# Designing a minibinder against phosphoribosylanthranilate isomerase

The target is N-(5'-phosphoribosyl)anthranilate isomerase from a Chloroflexota bacterium.

Target sequence: MTFVKVCSVRAVEHAVWAREAGADEIGMIFANAPRRIDLDVARAVRRELGPRVEIAEATAEAVERERHAAEQPLLVGVFAGQSVDEIARVLDQVDLDLVQLSGGEHPALAGRIRRAVVRVVHVADEMDAPSVMREIDRAPNTITMLDARSKQGGGMGQRIDWTIAGEVAARRPLVLAGGLNPDNVAEAVRAVRPWAVDASSGLETDGTKDREKIRAFIAAAKGEAAS

Starting binder sequence: MSKAEKAFEELKKLMKKHGLEFDEEQVEYARKYFRRIFEEADDLESLMQAVAAMLWFIFDDDDYYDPLAKVLKEFKEYMEKN

Every structure and every effect on binding below is a computed estimate, presumably reasonable but never measured.

## Helices 2 and 3 and the loop beyond

The first mutant, p.Glu40Arg/p.Ala50Lys, underperforms badly in silico. Originally, binder Glu40 in helix 2 grazes target His106, and Ala50 in helix 3 lies near target Gly103 and Gly104. Afterward, the binder cannot be placed reliably. Lysine may be too long to sit beside these glycines, but no new contacts are available to check this. The starting design remains the template, the best design so far, from which the next mutant is made.

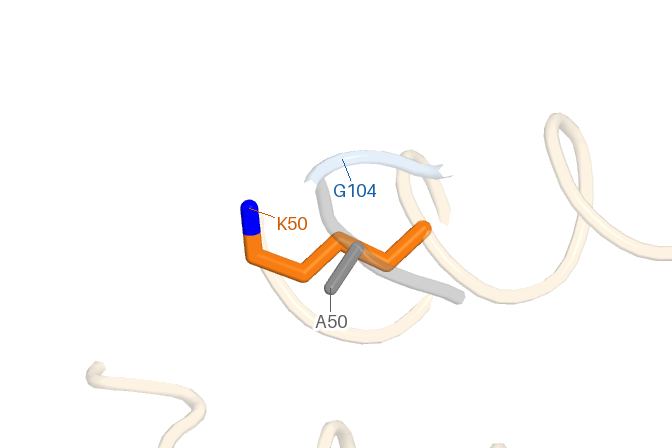
Binder p.Ala50Lys beside target Gly104, with the old side chain in gray, the new one in orange and the target in blue. Throughout, dashed lines are the polar contacts of just the one model drawn; the text counts only contacts that most of the models share.

Predicted affinity is also far lower for p.Tyr33Lys/p.Asp60Tyr. In the template, Tyr33 of helix 2 rests against target Gly81 and Gly103 and hydrogen-bonds to the latter's backbone, while binder loop residue Asp60 forms a salt bridge with target Arg149. The mutant yields no trustworthy complex, so the cause is unclear, and neither replacement is kept.

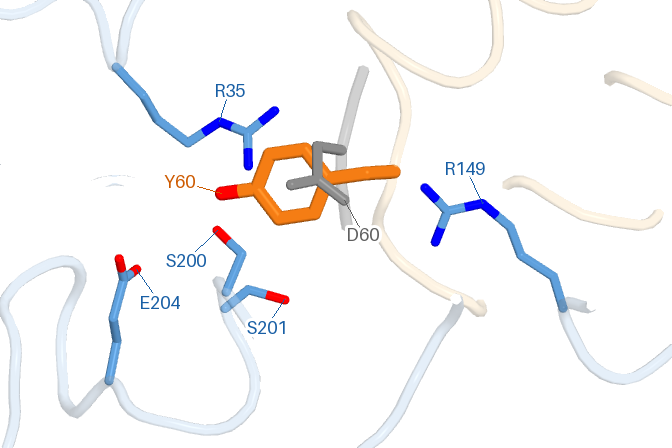
Binder p.Asp60Tyr with target Arg35, Arg149, Ser200, Ser201 and Glu204.

The pair p.Tyr33Arg/p.Ala53Thr is predicted to be harmless. Binder Arg33 retains tyrosine's hydrogen bond to the backbone of target Gly103 and adds one to Gly104. In helix 3, Thr53 meets target Gly104 and Val120, where alanine met Gly103 and His122. A salt bridge between binder Lys32 and target Glu86 disappears, perhaps offsetting the new contacts. The template stays.

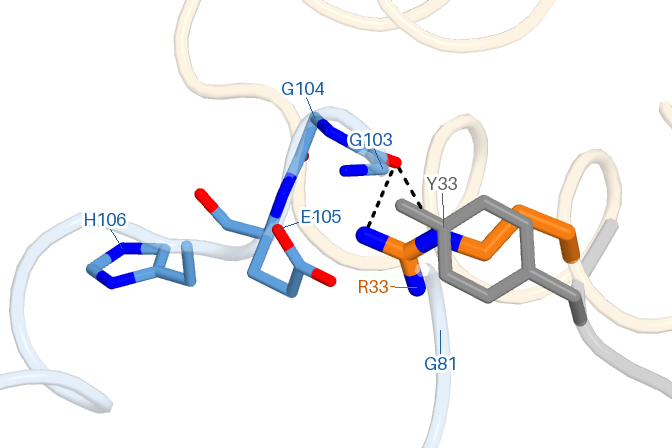
Binder p.Tyr33Arg with target Gly81 and Gly103 through His106.

With p.Tyr29Trp/p.Trp56Phe, predicted affinity is higher, and this mutant becomes the template. Trp29 in helix 2 still leans on target Asn32 but gives up tyrosine's hydrogen bond to the Ala80 backbone. Phe56 in helix 3 contacts target His122 and Arg149, as tryptophan did. Nearby, binder Gln49 and Ala52 gain packing against target Glu135 and His122, respectively. The smaller ring may let helix 3 settle closer, although either replacement could be responsible.

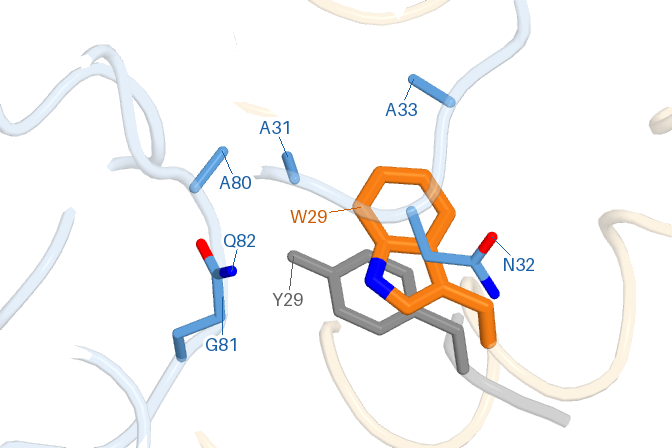
Binder p.Tyr29Trp among target residues including Asn32, Ala80 and Gly81.

The combination p.Arg36Tyr/p.Ala53Lys is predicted to be very harmful and is dropped. In helix 2, position 36 trades a faint contact with target Gln82 and Ser83 for one with Glu105 and His106. Ala53 sat close to target Ser102 through Gly104, whereas Lys53 reaches to His122, and binder Gln49, Ala50 and Ala52 all lose packing. Binder Glu45 also ends up near the like-charged target Glu126. A plausible reading is that the long lysine pushes helix 3 out of place.

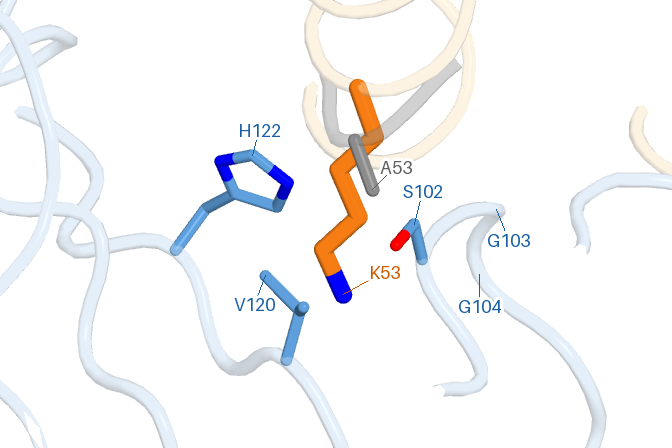
Binder p.Ala53Lys with target Ser102 through Gly104, Val120 and His122.

## Helix 4 and the central aromatics

The mutant p.Met54Tyr/p.Ala69Lys outperforms the template by a wide margin in silico, and both replacements are carried forward. Met54 in helix 3 had no consistent partner, but Tyr54 lies against target Gly103, where the absence of a side chain leaves backbone open to a flat ring. In helix 4, Ala69 scarcely reached target Asp125, while the longer, positive Lys69 forms a salt bridge with it. Binder Phe57 also gains contact with target Ile29 and Val78. How the benefit divides between the replacements is unknown.

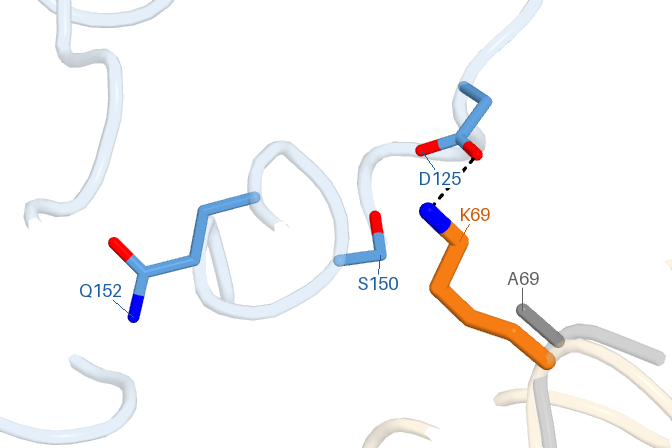
Binder p.Ala69Lys with target Asp125, Ser150 and Gln152.

Predicted affinity is lower for p.Tyr33Phe/p.Asp60Glu, so the template stands. Binder Phe33 still covers target Gly81 and Gly103, but lacks the hydroxyl and loses the hydrogen bonds to the backbone of Gly103 and Glu105. Binder Glu60 moves its salt bridge from target Arg149 to Arg35, keeping a backbone hydrogen bond with Arg149. The missing bonds at position 33 are a reasonable suspect, though the loop changes too.

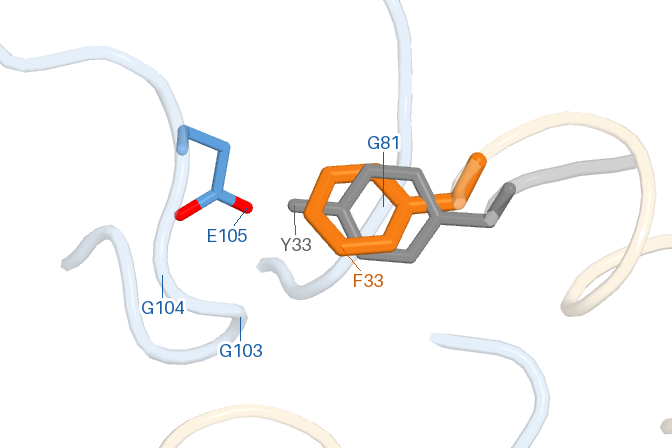
Binder p.Tyr33Phe with target Gly81, Gly103, Gly104 and Glu105.

Next, p.Glu40Lys/p.Phe56Leu underperforms in silico and is set aside. Binder position 40 only brushes target His106 with either charge. Leu56 preserves the ring's contact with target His122 and even adds packing and a backbone hydrogen bond with Arg149. Elsewhere, binder Gln26 loses its hydrogen bond to target Asn32, and binder Tyr65 leaves target Gly154. The contacts at the replaced positions do not explain the decline.

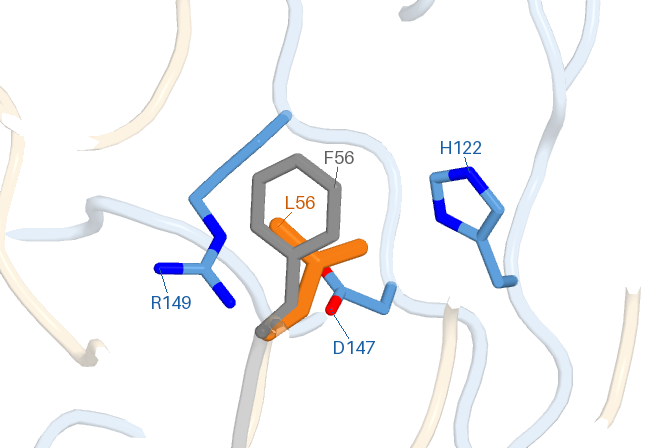
Binder p.Phe56Leu with target His122, Asp147 and Arg149.

Making p.Tyr54Phe/p.Lys76His is predicted to be harmful, and the template is retained. Without the hydroxyl, binder Phe54 hardly reaches target Gly103. In helix 4, the shorter and mostly neutral His76 loses lysine's salt bridge to target Glu126 and finds no other partner. Either loss could matter.

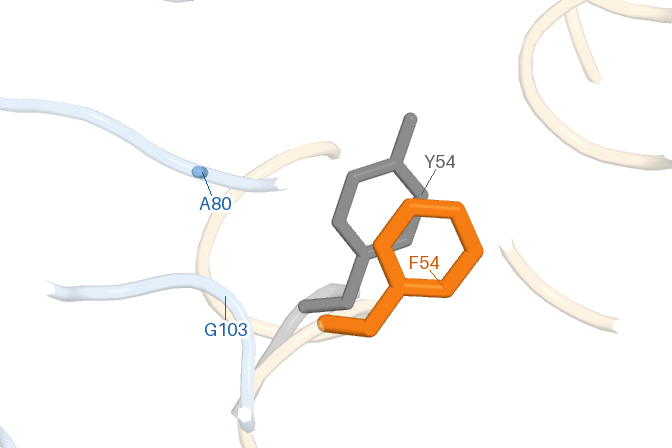
Binder p.Tyr54Phe with target Ala80 and Gly103.

For p.Gln49Met/p.Asp66Glu, predicted affinity is essentially unchanged. In helix 3, Met49 cannot reproduce glutamine's hydrogen bond to the backbone of target His122, but it stays against Glu135 and adds Met127, a nonpolar contact that may compensate. In helix 4, Glu66 loses aspartate's contact with target Gly154. Neither replacement is adopted.

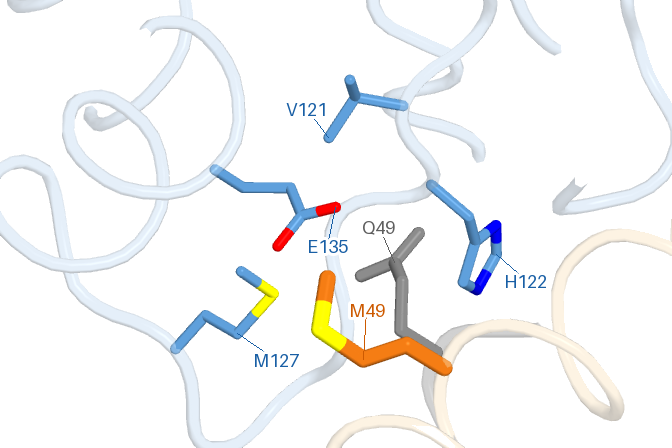
Binder p.Gln49Met with target Val121, His122, Met127 and Glu135.

In silico, p.Tyr54Phe/p.Phe57Val underperforms severely and is discarded. The template's Phe57, in helix 3, fills a largely hydrophobic pocket made of target Ile29, Ala31, Ala33, Val78, Ala80 and Ser102. Valine reaches only Ala80 and Ser102, while binder Phe54 again loosens against target Gly103. The earlier mutant containing Phe54 suffered less, which points to the underfilled pocket, although Val57 is not tested alone.

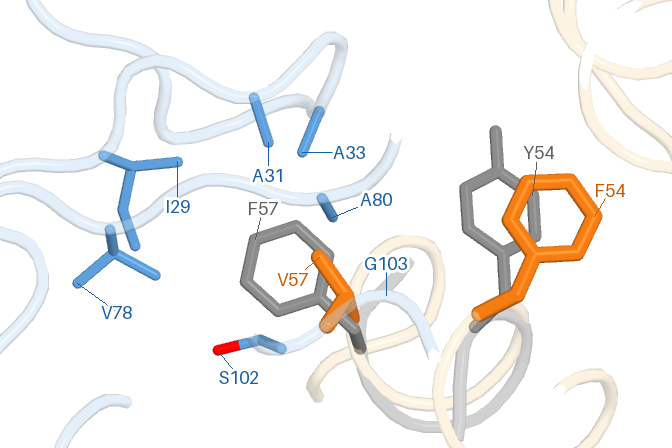
Binder p.Tyr54Phe/p.Phe57Val with target Ile29, Ala31, Ala33, Val78, Ala80, Ser102 and Gly103.

## The surrounding target loops

The replacements p.Ile58Tyr/p.Tyr65Trp are predicted to be harmless but bring no gain, so the template holds. At the end of helix 3, Tyr58 keeps isoleucine's contact with target Ala33 and adds Pro34. In helix 4, Tyr65 lay along the target loop from Arg149 to Gly154, hydrogen-bonding to the backbone of Arg149, Ser150 and Gln152. Trp65 keeps only the bond to Arg149 but extends to target Ile160. Extra aromatic surface seems to buy little here.

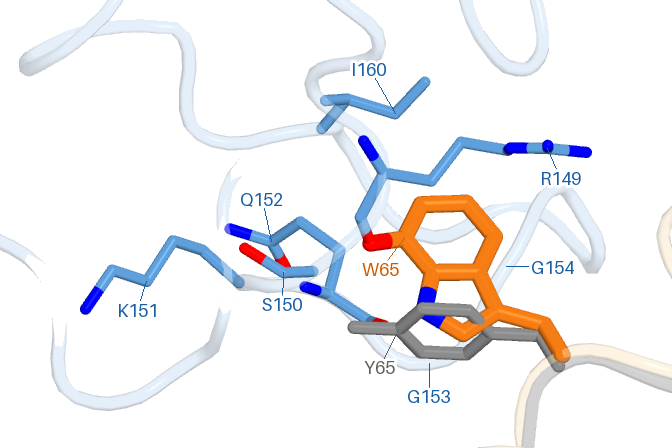
Binder p.Tyr65Trp with target Arg149 through Gly154 and Ile160.

With p.Gln49Thr/p.Lys69Leu, predicted affinity is lower, and the mutant goes no further. The short Thr49 loses glutamine's contacts with target His122 and Glu135, and binder Ala52 also parts from His122. Leu69 touches target Lys151 but has no charge to pair with Asp125. The outcome fits a need for reach at binder position 49, positive charge at 69, or both.

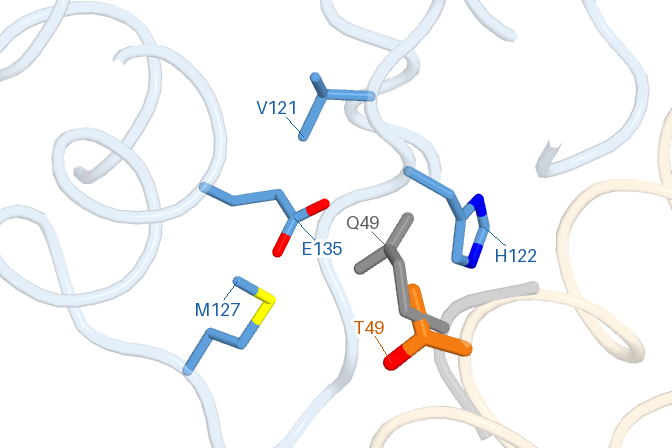
Binder p.Gln49Thr with target Val121, His122, Met127 and Glu135.

The mutant p.Tyr33Trp/p.Asp61Glu roughly matches the template in silico and does not displace it. Binder Trp33 loses tyrosine's packing and its bond to target Glu105, yet still hydrogen-bonds to the Gly103 backbone. In the binder loop, Asp61 only skimmed target Arg149 and Ser201. The longer Glu61 pairs with target Arg35 but also approaches Glu204, so attraction and repulsion may cancel.

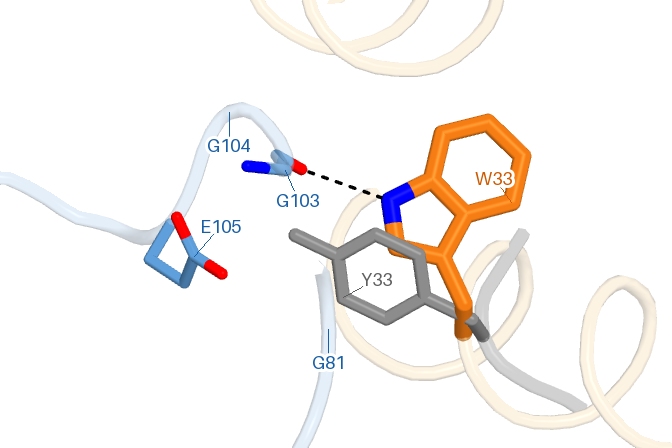
Binder p.Tyr33Trp with target Gly81, Gly103, Gly104 and Glu105.

Predicted affinity holds about steady for p.Glu25Lys/p.Asp60Ile, leaving the template as it is. Position 25 in helix 2 is only marginally in touch with target Asn32, before and after. Binder Ile60 exchanges the salt bridge to target Arg149 for a backbone hydrogen bond, while binder Asp61 picks up a salt bridge with target Arg35. The neighboring acid may be covering for the lost one.

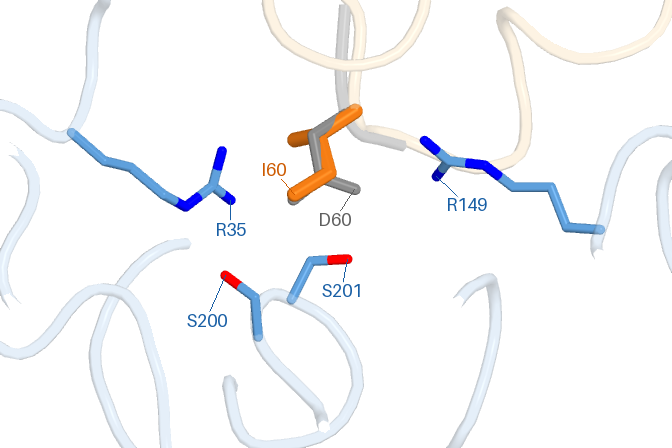
Binder p.Asp60Ile with target Arg35, Arg149, Ser200 and Ser201.

In helix 2, p.Trp29Ser/p.Arg36His is predicted to be harmless. Ser29 hydrogen-bonds to target Asn32 where tryptophan packed against it, and His36 loses arginine's bond to the backbone of target Gly81. Binder Glu25 gains a backbone hydrogen bond with target Asn32 and a salt bridge with the target's own Arg36. This edge appears able to exchange contacts at little cost. The template is unchanged.

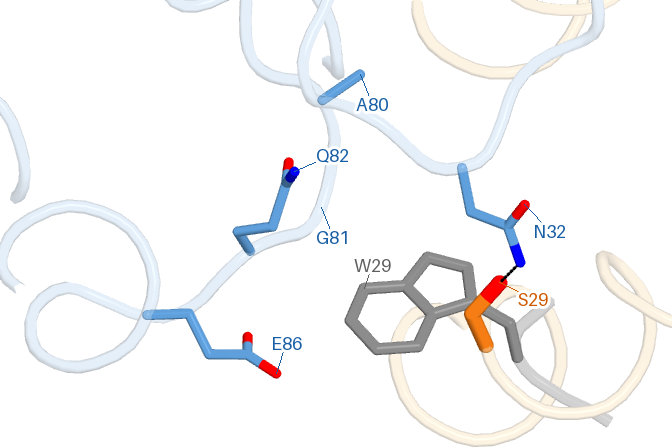
Binder p.Trp29Ser with target Asn32, Ala80, Gly81, Gln82 and Glu86.

Combining p.Ala53Thr/p.Tyr65Val is predicted to be helpful, and the mutant becomes the template. Where binder Ala53 made only glancing contacts, Thr53 fits against target Gly103, Gly104 and Val120, as though its small branch fills a gap. Val65 gives up tyrosine's hydrogen bonds but stays against target Arg149 and Gln152, and binder Lys69 gains a bond to the backbone of target Ser150. Thr53 brought no net gain alongside Arg33 earlier, so the benefit may depend on Val65 or on the changed surroundings.

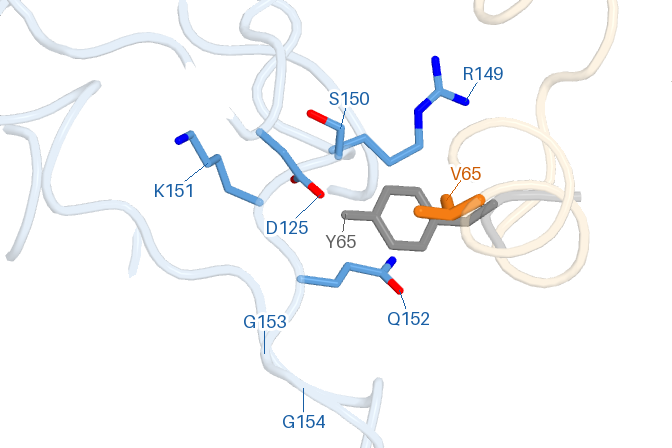
Binder p.Tyr65Val with target Asp125 and Arg149 through Gly154.

## The interface as a whole

The best design overall is p.Tyr29Trp/p.Ala53Thr/p.Met54Tyr/p.Trp56Phe/p.Tyr65Val/p.Ala69Lys. It far outperforms the starting binder in silico, and its interface is predicted with confidence.

Final binder sequence: MSKAEKAFEELKKLMKKHGLEFDEEQVEWARKYFRRIFEEADDLESLMQAVATYLFFIFDDDDYVDPLKKVLKEFKEYMEKN

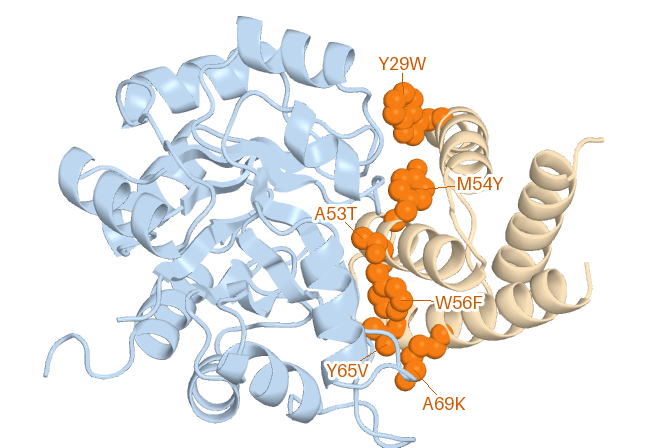
The final complex, with the target in pale blue, the binder in pale orange and side chains that differ from the start as orange spheres.

Because the replacements come in pairs, preferences at single positions are inferences. The predictions favor an interface built around binder helix 3, with Phe57 filling the pocket lined by target Ile29 and Val78, Tyr54 against target Gly103, and Phe56 against target His122. Facing the target's Gly103 and Gly104, they favor small side chains: alanine at binder position 50, and threonine or alanine at 53. Binder position 49 seems to need the length of glutamine or methionine to reach target Glu135.

On either side of that helix, the predictions favor polar partners. Binder position 33 does well with a side chain that hydrogen-bonds to the backbone of target Gly103, as tyrosine, arginine and tryptophan do. Lysines at binder positions 69 and 76 suit target Asp125 and Glu126, and an acid at 60 or 61 suits target Arg149 or Arg35. Binder positions 29 and 65 accept a wider range of sizes.

The predictions argue against shrinking binder Phe57, placing lysine at 50 or 53, removing the hydroxyl from Tyr33 or Tyr54, and giving up the helix 4 lysines that face the target's acidic loop.